Researcher: The target is a UspA domain-containing protein from Gleimia.

Target sequence: MAIVMSFHGNEESVMALRMAVQTAEVKNTSLEVLVAARNDFKDSKTESDALETLWNELENVKVPFRVSNAPVGVSVAESVLELAREVQAEMIVLGLRQGGSRITDLGVNASRILLDAPCPVLTTTQFGLF

Starting binder: RRVIELELSSEEEEEDGFDEQMTFRIEGTDEEIEEIIEDLMEEYPEFQDFLESLYEFFRRRRR

In silico complex, binder last:
Amino acid sequence: MAIVMSFHGNEESVMALRMAVQTAEVKNTSLEVLVAARNDFKDSKTESDALETLWNELENVKVPFRVSNAPVGVSVAESVLELAREVQAEMIVLGLRQGGSRITDLGVNASRILLDAPCPVLTTTQFGLF
Amino acid sequence: RRVIELELSSEEEEEDGFDEQMTFRIEGTDEEIEEIIEDLMEEYPEFQDFLESLYEFFRRRRR
């Protein structure tokens, strides 16, 4: 069983990553991290900074984890849902931006994940749990 | 000693069915993992940006 989350390099996905790590460690399950397609980064420097943040957050993780990148040309929602089916995910952790944007900053992708998930979906915002 | 699993895809869309996904299971001490990643960067230049970030992460920690 695994916890699945998507990482986009923004504040809400960093909070979602921390939540996913904490959840996986509490449940003693594995963690699947899907890194968003390069088209979601504004430039290569931003992508490099995001990946460094990802590895720093995973440095001390106490459960098995796997990191995957999303293929270019496949929607984030499709990538997340397919990964969740493949690994028989017990939960998807999804980061949503609150405030000056709609709660569904991913728009169609977030909506599709929430409607079609084969498992419970836990949402966070940029405020997180801690 | 660590185990790191990566599942990387470099192909854009291939409607004919196969995204070329590569799965890497990297196990060893931090020094061994750093060397393996360096070898992978040479063998798989299409994944270099992703692998380089991981390589720098391990290299930096060895200071």
């Amino acid at each position: 069983m695994a916890i699945v989350m998507s990482f986009h390099g923004n504040e809400e996905s960093v909070m979602a990553l921390r939540m996913a790590v904490q959840t996986a460690e509490v449940k003693n399950t594995s963690l699947e991290v899907l890194v968003a397609a390069r088209n979601d980064f504004k430039d290569s420097k931003t992508e490099s900074d995001a990946l460094e943040t990802l590895w720093n957050e995973l440095e001390n993780v106490k459960v098995p984890f796997r990191v995957s990148n999303a293929p270019v040309g496949v929607s984030v929602a499709e990538s997340v849902l397919e990964l969740a089916r493949e690994v028989q995910a017990e939960m998807i952790v999804l980061g949503l931006r609150q405030g000056g944007s709609r709660i569904t900053d991913l728009g169609v992708n977030a909506s599709r994940i929430l409607l079609d998930a084969p498992c419970p979906v836990l949402t966070t915002t940029q405020f997180g749990l801690f | 000693r660590r185990v790191i699993e990566l599942e990387l895809s470099s192909e854009e869309e291939e409607e004919d069915g196969f995204d070329e996904q590569m799965t890497f299971r990297i196990e060893g001490t931090d020094e061994e993992i750093e060397e393996i990643i360096e070898d992978l960067m040479e063998e798989y230049p299409e994944f270099q940006d992703f692998l380089e970030s991981l390589y720098e992460f391990f290299r930096r920690r060895r200071r």

Modeller: All structures and binding outcomes here are computed predictions, and none comes from an experiment.

Researcher: Would L6D, E7D, F50K and L54M together hurt the binder's grip on the target?

Modeller: Yes, predicted binding weakens, with no reliable placement on the target. In the starting binder, helix residue Phe50 lies against the target's Val35, Leu51, Trp55, Val67 and Asn69, and Leu54 meets Trp55. On the binder's first strand, Leu6 grazes Trp55, while Glu7 forms a salt bridge with the target's Arg66. Bringing charges to a largely hydrophobic patch is plausibly costly, but no substitution is isolated. The starting binder remains the working design.

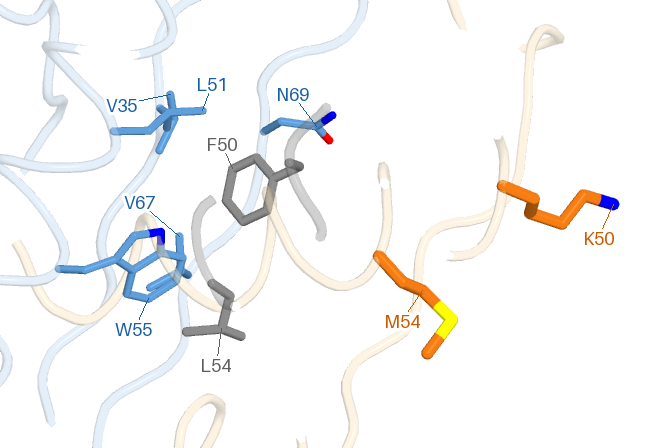
F50K and L54M laid onto the earlier pose near target Val35, Leu51 and Trp55, with old side chains gray, new ones orange and target residues blue. Each close-up shows one of several predicted models, with close polar atoms joined by dashes; the text counts only contacts that most of the models share.

Researcher: Characterise the effect of R2F with F50Y.

Modeller: Unfavourable: modelled binding suffers, and the pose is uncertain. The binder's Arg2 hydrogen-bonds to the backbone of target Glu59, which a phenylalanine side chain cannot do. Tyr50 would bring a hydroxyl to the hydrophobic patch. Either could matter, and neither is kept.

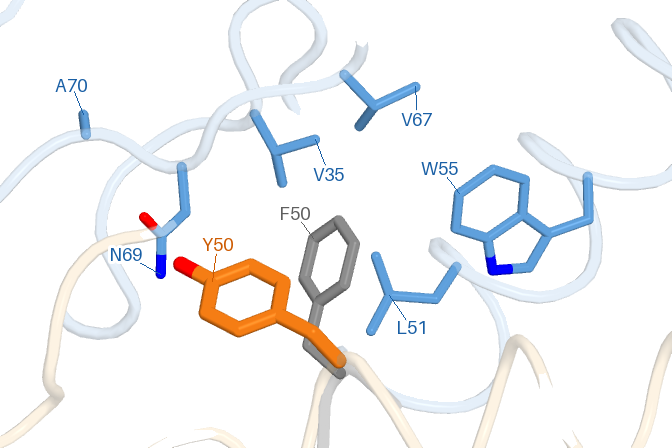
F50Y laid onto the earlier pose near target Val35, Leu51, Trp55 and Val67.

Researcher: After L8Y and F50Y, does binding go down?

Modeller: Yes, it is predicted to fall, so the working design stands. The binder's Leu8 rests against target Asn69, as does Phe50. Enlarging both might crowd that spot, though there is no trustworthy pose to check.

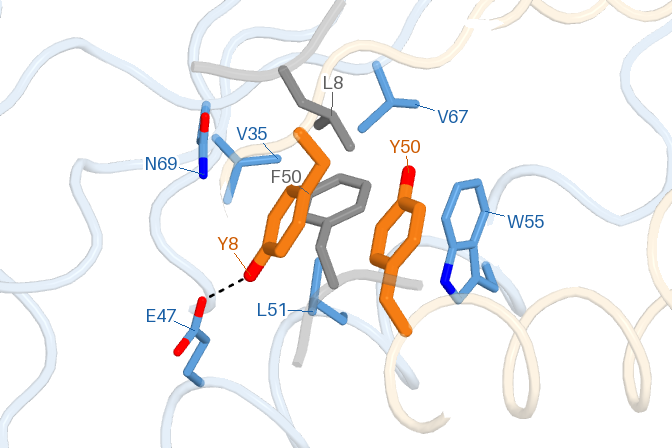
F50Y and L8Y with target Val35, Leu51, Trp55 and Asn69.

Researcher: Tell me whether L6I affects binding.

Modeller: It seems to: predicted binding weakens, and Leu6 stays. This binder residue only brushes the target's Trp55, Arg66 and Val67, yet its isomer leaves no dependable pose. Side-chain shape may matter here, but such light contacts don't explain the loss.

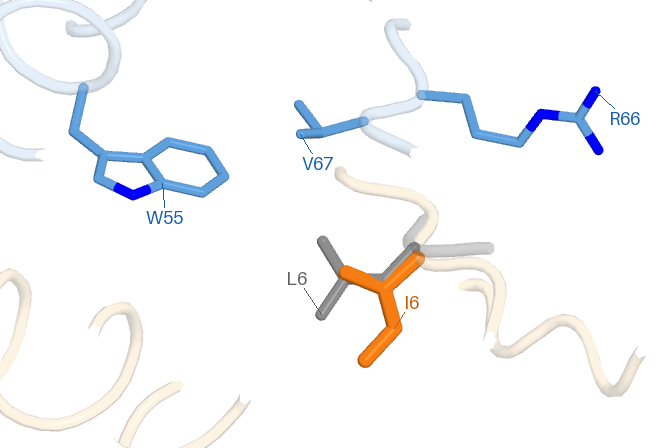
L6I beside target Trp55, Arg66 and Val67.

Researcher: Do E5K and F50Y do anything to binding at all?

Modeller: Yes, they are expected to weaken it and are dropped. Again the placement is unresolved. The binder's Glu5 pairs its backbone with target Val67 and lies against Arg66, which could repel a lysine. Every variant carrying Tyr50 has fared worse, suggesting the hydroxyl is unwelcome, but it has always had a companion substitution.

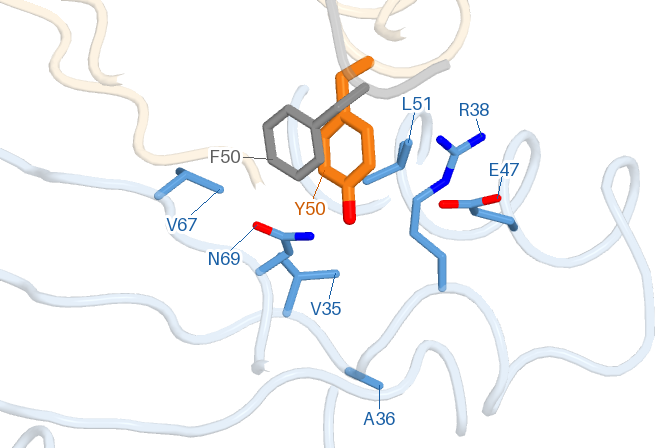
F50Y among target Val35, Leu51, Val67 and Asn69.

Researcher: How would binding shift with F50M and F57H?

Modeller: It is predicted to strengthen, and this becomes the working design. The binder's Met50 keeps the target's Val35, Trp55 and Val67 but gives up Leu51 and Asn69, while binder Leu6 settles against Trp55. Phe57 simply lay against target Trp55, Asn56 and Glu59. His57 stays on Trp55 and hydrogen-bonds to Asn56 and Glu59. A flexible hydrophobic chain may suit the patch, and a polar ring its rim, but the credit is shared.

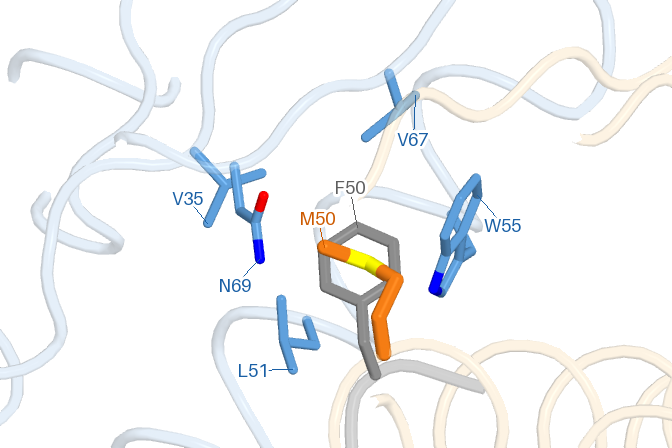
F50M among target Val35, Leu51, Trp55 and Val67.

Researcher: Would E7R with D49T hurt the binder's grip?

Modeller: No, the prediction improves, and both carry forward. The binder's Glu7 bridged to target Arg66 but sat near Glu86. Arg7 reverses that, bridging to Glu86 beside the like-charged Arg66, and preserves the backbone hydrogen bonds to target Val67 and Asn69. On the binder's helix, Asp49 was close to target Glu47, and Thr49 touches it without that repulsion. Binder Glu11 also gains a salt bridge to target Arg38. Better charge matching is a reasonable inference for the pair.

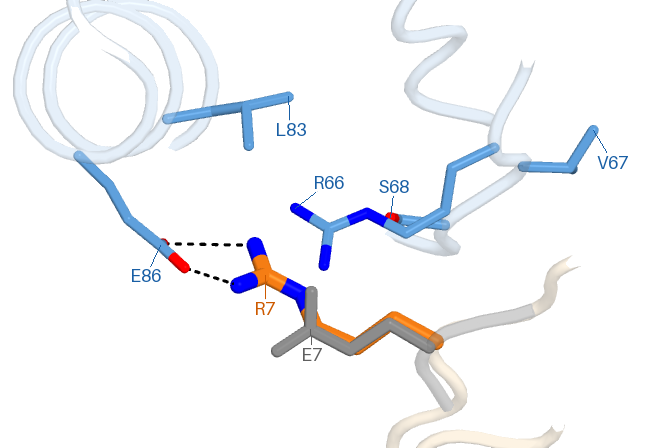
E7R with target Arg66, Ser68, Leu83 and Glu86.

Researcher: What is the effect of R7A with L8R?

Modeller: Strongly unfavourable: predicted binding drops sharply, and no convincing pose emerges. The binder's Ala7 could not reach target Glu86 or cover Arg66 as arginine does. Leu8 only skims target Asn69 by now, but a long, charged replacement might disturb the strand. The causes can't be separated, and both substitutions are discarded.

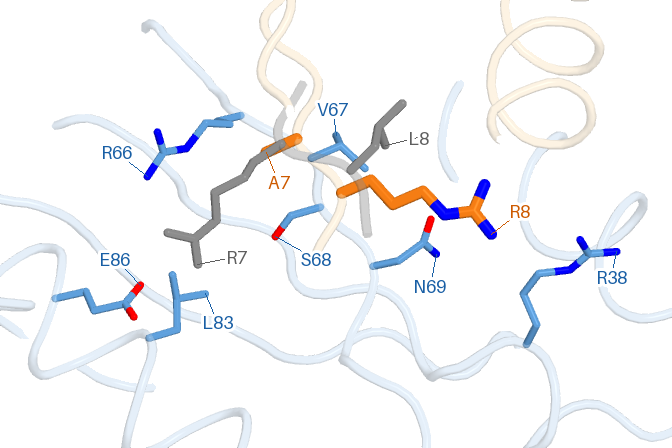
R7A and L8R near target Arg38, Arg66, Asn69 and Glu86.

Researcher: With S9T, M22R, E35R and I36R, does binding go down?

Modeller: No, computed binding goes up, and all four join the working design. Like serine, the binder's Thr9 makes a backbone hydrogen bond to target Asn69 and touches Pro71. Binder positions 22, on the second strand, and 35 and 36, on the first helix, have no lasting contact with the target before or after. Threonine favours strands, and the arginines offset the binder's negative charge, but the contacts don't account for the gain.

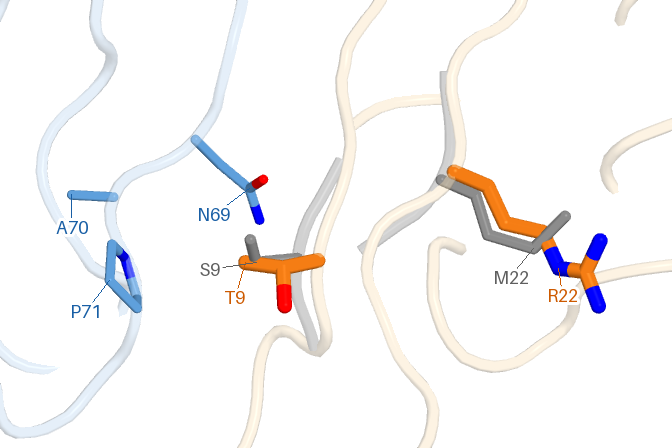
S9T and M22R, with target Asn69, Ala70 and Pro71.

Researcher: Does R61L affect how the binder binds?

Modeller: It seems to: modelled binding improves, so Leu61 is adopted. Near the end of the binder's second helix, Arg61 formed a salt bridge with target Glu59. Leucine keeps the contact without the charge. Binder His57 now also lies against Glu59, while losing its hydrogen bond to target Asn56. The bridge appears dispensable, perhaps because exposed ion pairs gain little over interacting with water.

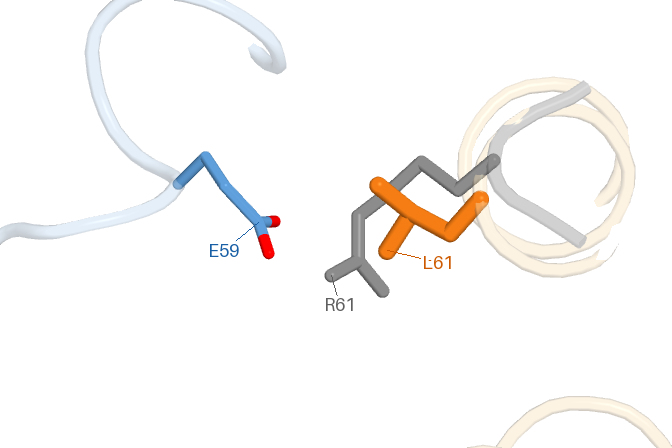
R61L beside target Glu59.

Researcher: Does T23D do anything to binding?

Modeller: Not really, it is predicted to be about neutral, and Thr23 stays. That residue, on the binder's second strand, has no persistent target contact. Aspartate just grazes target Arg66 without forming a salt bridge, and binder Arg7 loses touch with target Ser68. A nearby opposite charge seems insufficient here.

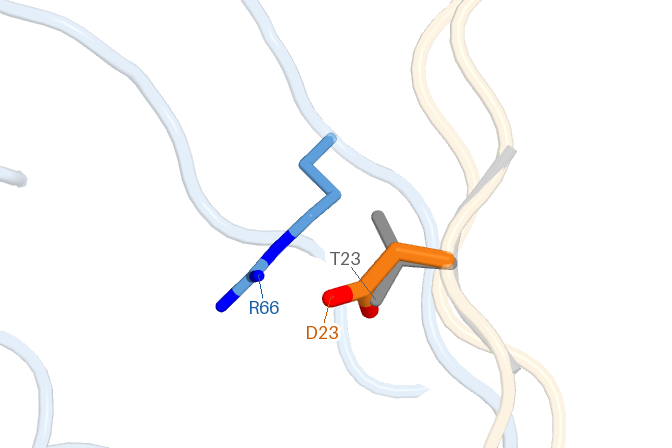
T23D near target Arg66.

Researcher: How would binding shift if the binder took on M50K and R60Y?

Modeller: It is predicted to weaken greatly, so neither is kept. In the working design, Met50 touches the target's Val35, Leu51 and Val67. Lys50 loses Val67 and bridges to target Glu47. On the same binder helix, Arg60 has a salt bridge with target Glu52, whereas Tyr60 makes no lasting contact. Both variants with Lys50 fare worse, which fits a cost for putting charge in the hydrophobic patch, though neither isolates it.

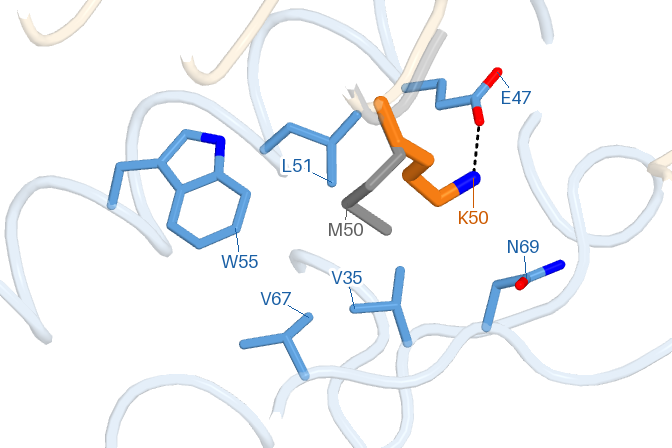
M50K among target Val35, Glu47, Leu51 and Val67.

Researcher: Would R7Y hurt the binder's grip?

Modeller: Yes, expected binding weakens, and Arg7 stays. The binder's Tyr7 still lies along target Arg66 and Ser68 and pairs with Val67, but the Glu86 salt bridge and the backbone bond to Asn69 disappear. Further along, binder Thr9 leaves target Pro71, and binder Glu12 loses its bridge to target Arg38. Relief from the repulsion with Arg66 apparently doesn't repay those losses.

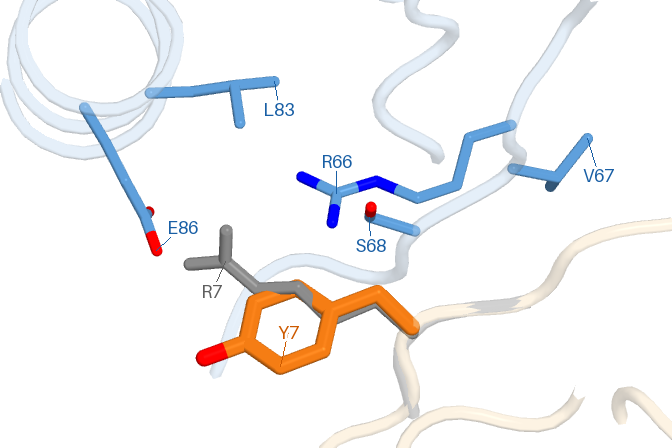
R7Y with target Arg66, Val67, Ser68 and Glu86.

Researcher: Characterise R2K with R60N.

Modeller: Neutral: predicted binding is about level, and the working design is unchanged. The binder's Lys2 retains arginine's salt bridge to target Glu59, though not its hydrogen bond to that backbone. Asn60 loses target Glu52, while binder His57 regains its bond to target Asn56. The Glu52 bridge therefore looks optional, unless other changes compensate for it.

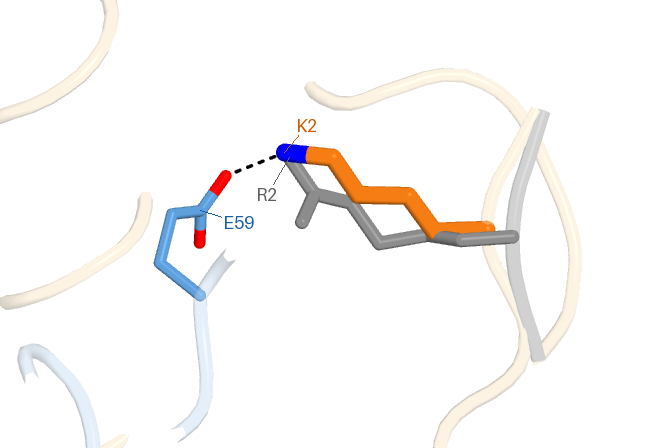
R2K beside target Glu59.

Researcher: After I26L and E46M, does binding go down?

Modeller: No, it rises in the prediction, and this becomes the working design. Neither binder position, 26 on the second strand or 46 in a loop, holds a contact with the target before or after. Elsewhere, binder Ile4 gains target Phe65, and Met50 reaches target Asn69. Binder Arg2 and Thr49 lose hydrogen bonds to target Glu59 and Arg38 respectively, and Arg7 leaves Ser68. The binder may sit a little differently, but any such effect is indirect.

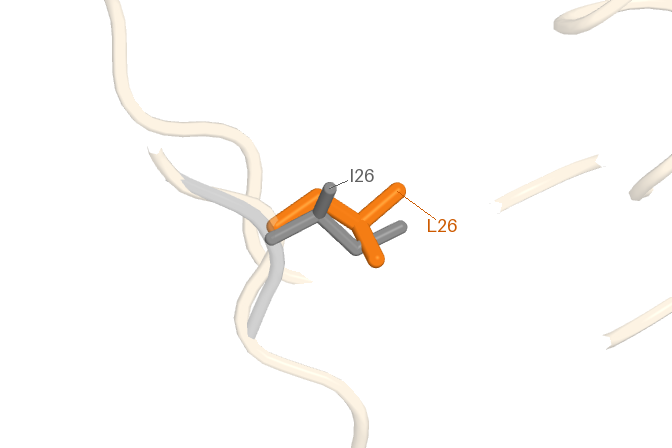
I26L, with no target residue close enough to be drawn.

Researcher: Tell me whether T9L with R60V affects binding.

Modeller: It seems to: computed binding weakens, and both are dropped. The binder's Leu9 keeps the backbone bond to target Asn69 and the Pro71 contact, but no longer nestles against Asn69 as threonine does. Val60 loses target Glu52. Binder Met50 also leaves Asn69, and Glu12 loses target Arg38, although the contacts lost in the previous round return. Since Asn60 was tolerated alongside Lys2, the missing Glu52 bridge may not be the cause. Leucine's bulk and valine's poor fit to helices are both candidates.

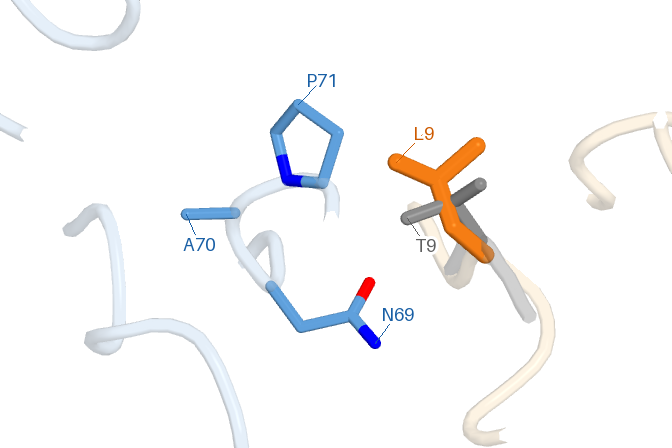
T9L beside target Asn69, Ala70 and Pro71.

Researcher: Which design is best overall?

Modeller: The working design after I26L and E46M, which also carries E7R, S9T, M22R, E35R, I36R, D49T, F50M, F57H and R61L. It is predicted to bind far better than the starting binder, with a confidently modelled interface.

Final binder: RRVIELRLTSEEEEEDGFDEQRTFRLEGTDEEIERRIEDLMEEYPMFQTMLESLYEHFRRLRR

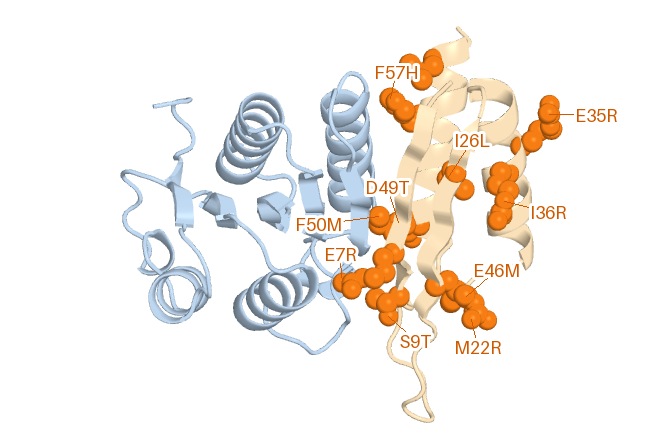
The final complex, with the target pale blue, the binder pale orange and side chains that differ from the start as orange spheres.

Researcher: What does this target want from a binder?

Modeller: The predictions favor a strand and a helix working together. The binder's strand makes backbone hydrogen bonds to the target's Val67 and Asn69. Along it, they favor leucine at 6 against target Trp55, arginine at 7 reaching Glu86, and a compact threonine at 9 beside Asn69 and Pro71. Acidic residues in the following loop meet target Arg38.

On the helix, they favor methionine at 50 against the target's Val35 and Leu51, with Ser53, Leu54 and His57 around Trp55. Histidine can also hydrogen-bond to target Glu59. Uncharged residues suit 49, beside target Glu47, and 61, beside Glu59, while the salt bridge from 60 seems negotiable.

The clearest things to avoid are isoleucine at 6 and tyrosine at 7, each predicted to weaken binding on its own. Lysine or tyrosine at 50, and larger residues at 8 or 9, also look risky, though that evidence comes only from combined substitutions.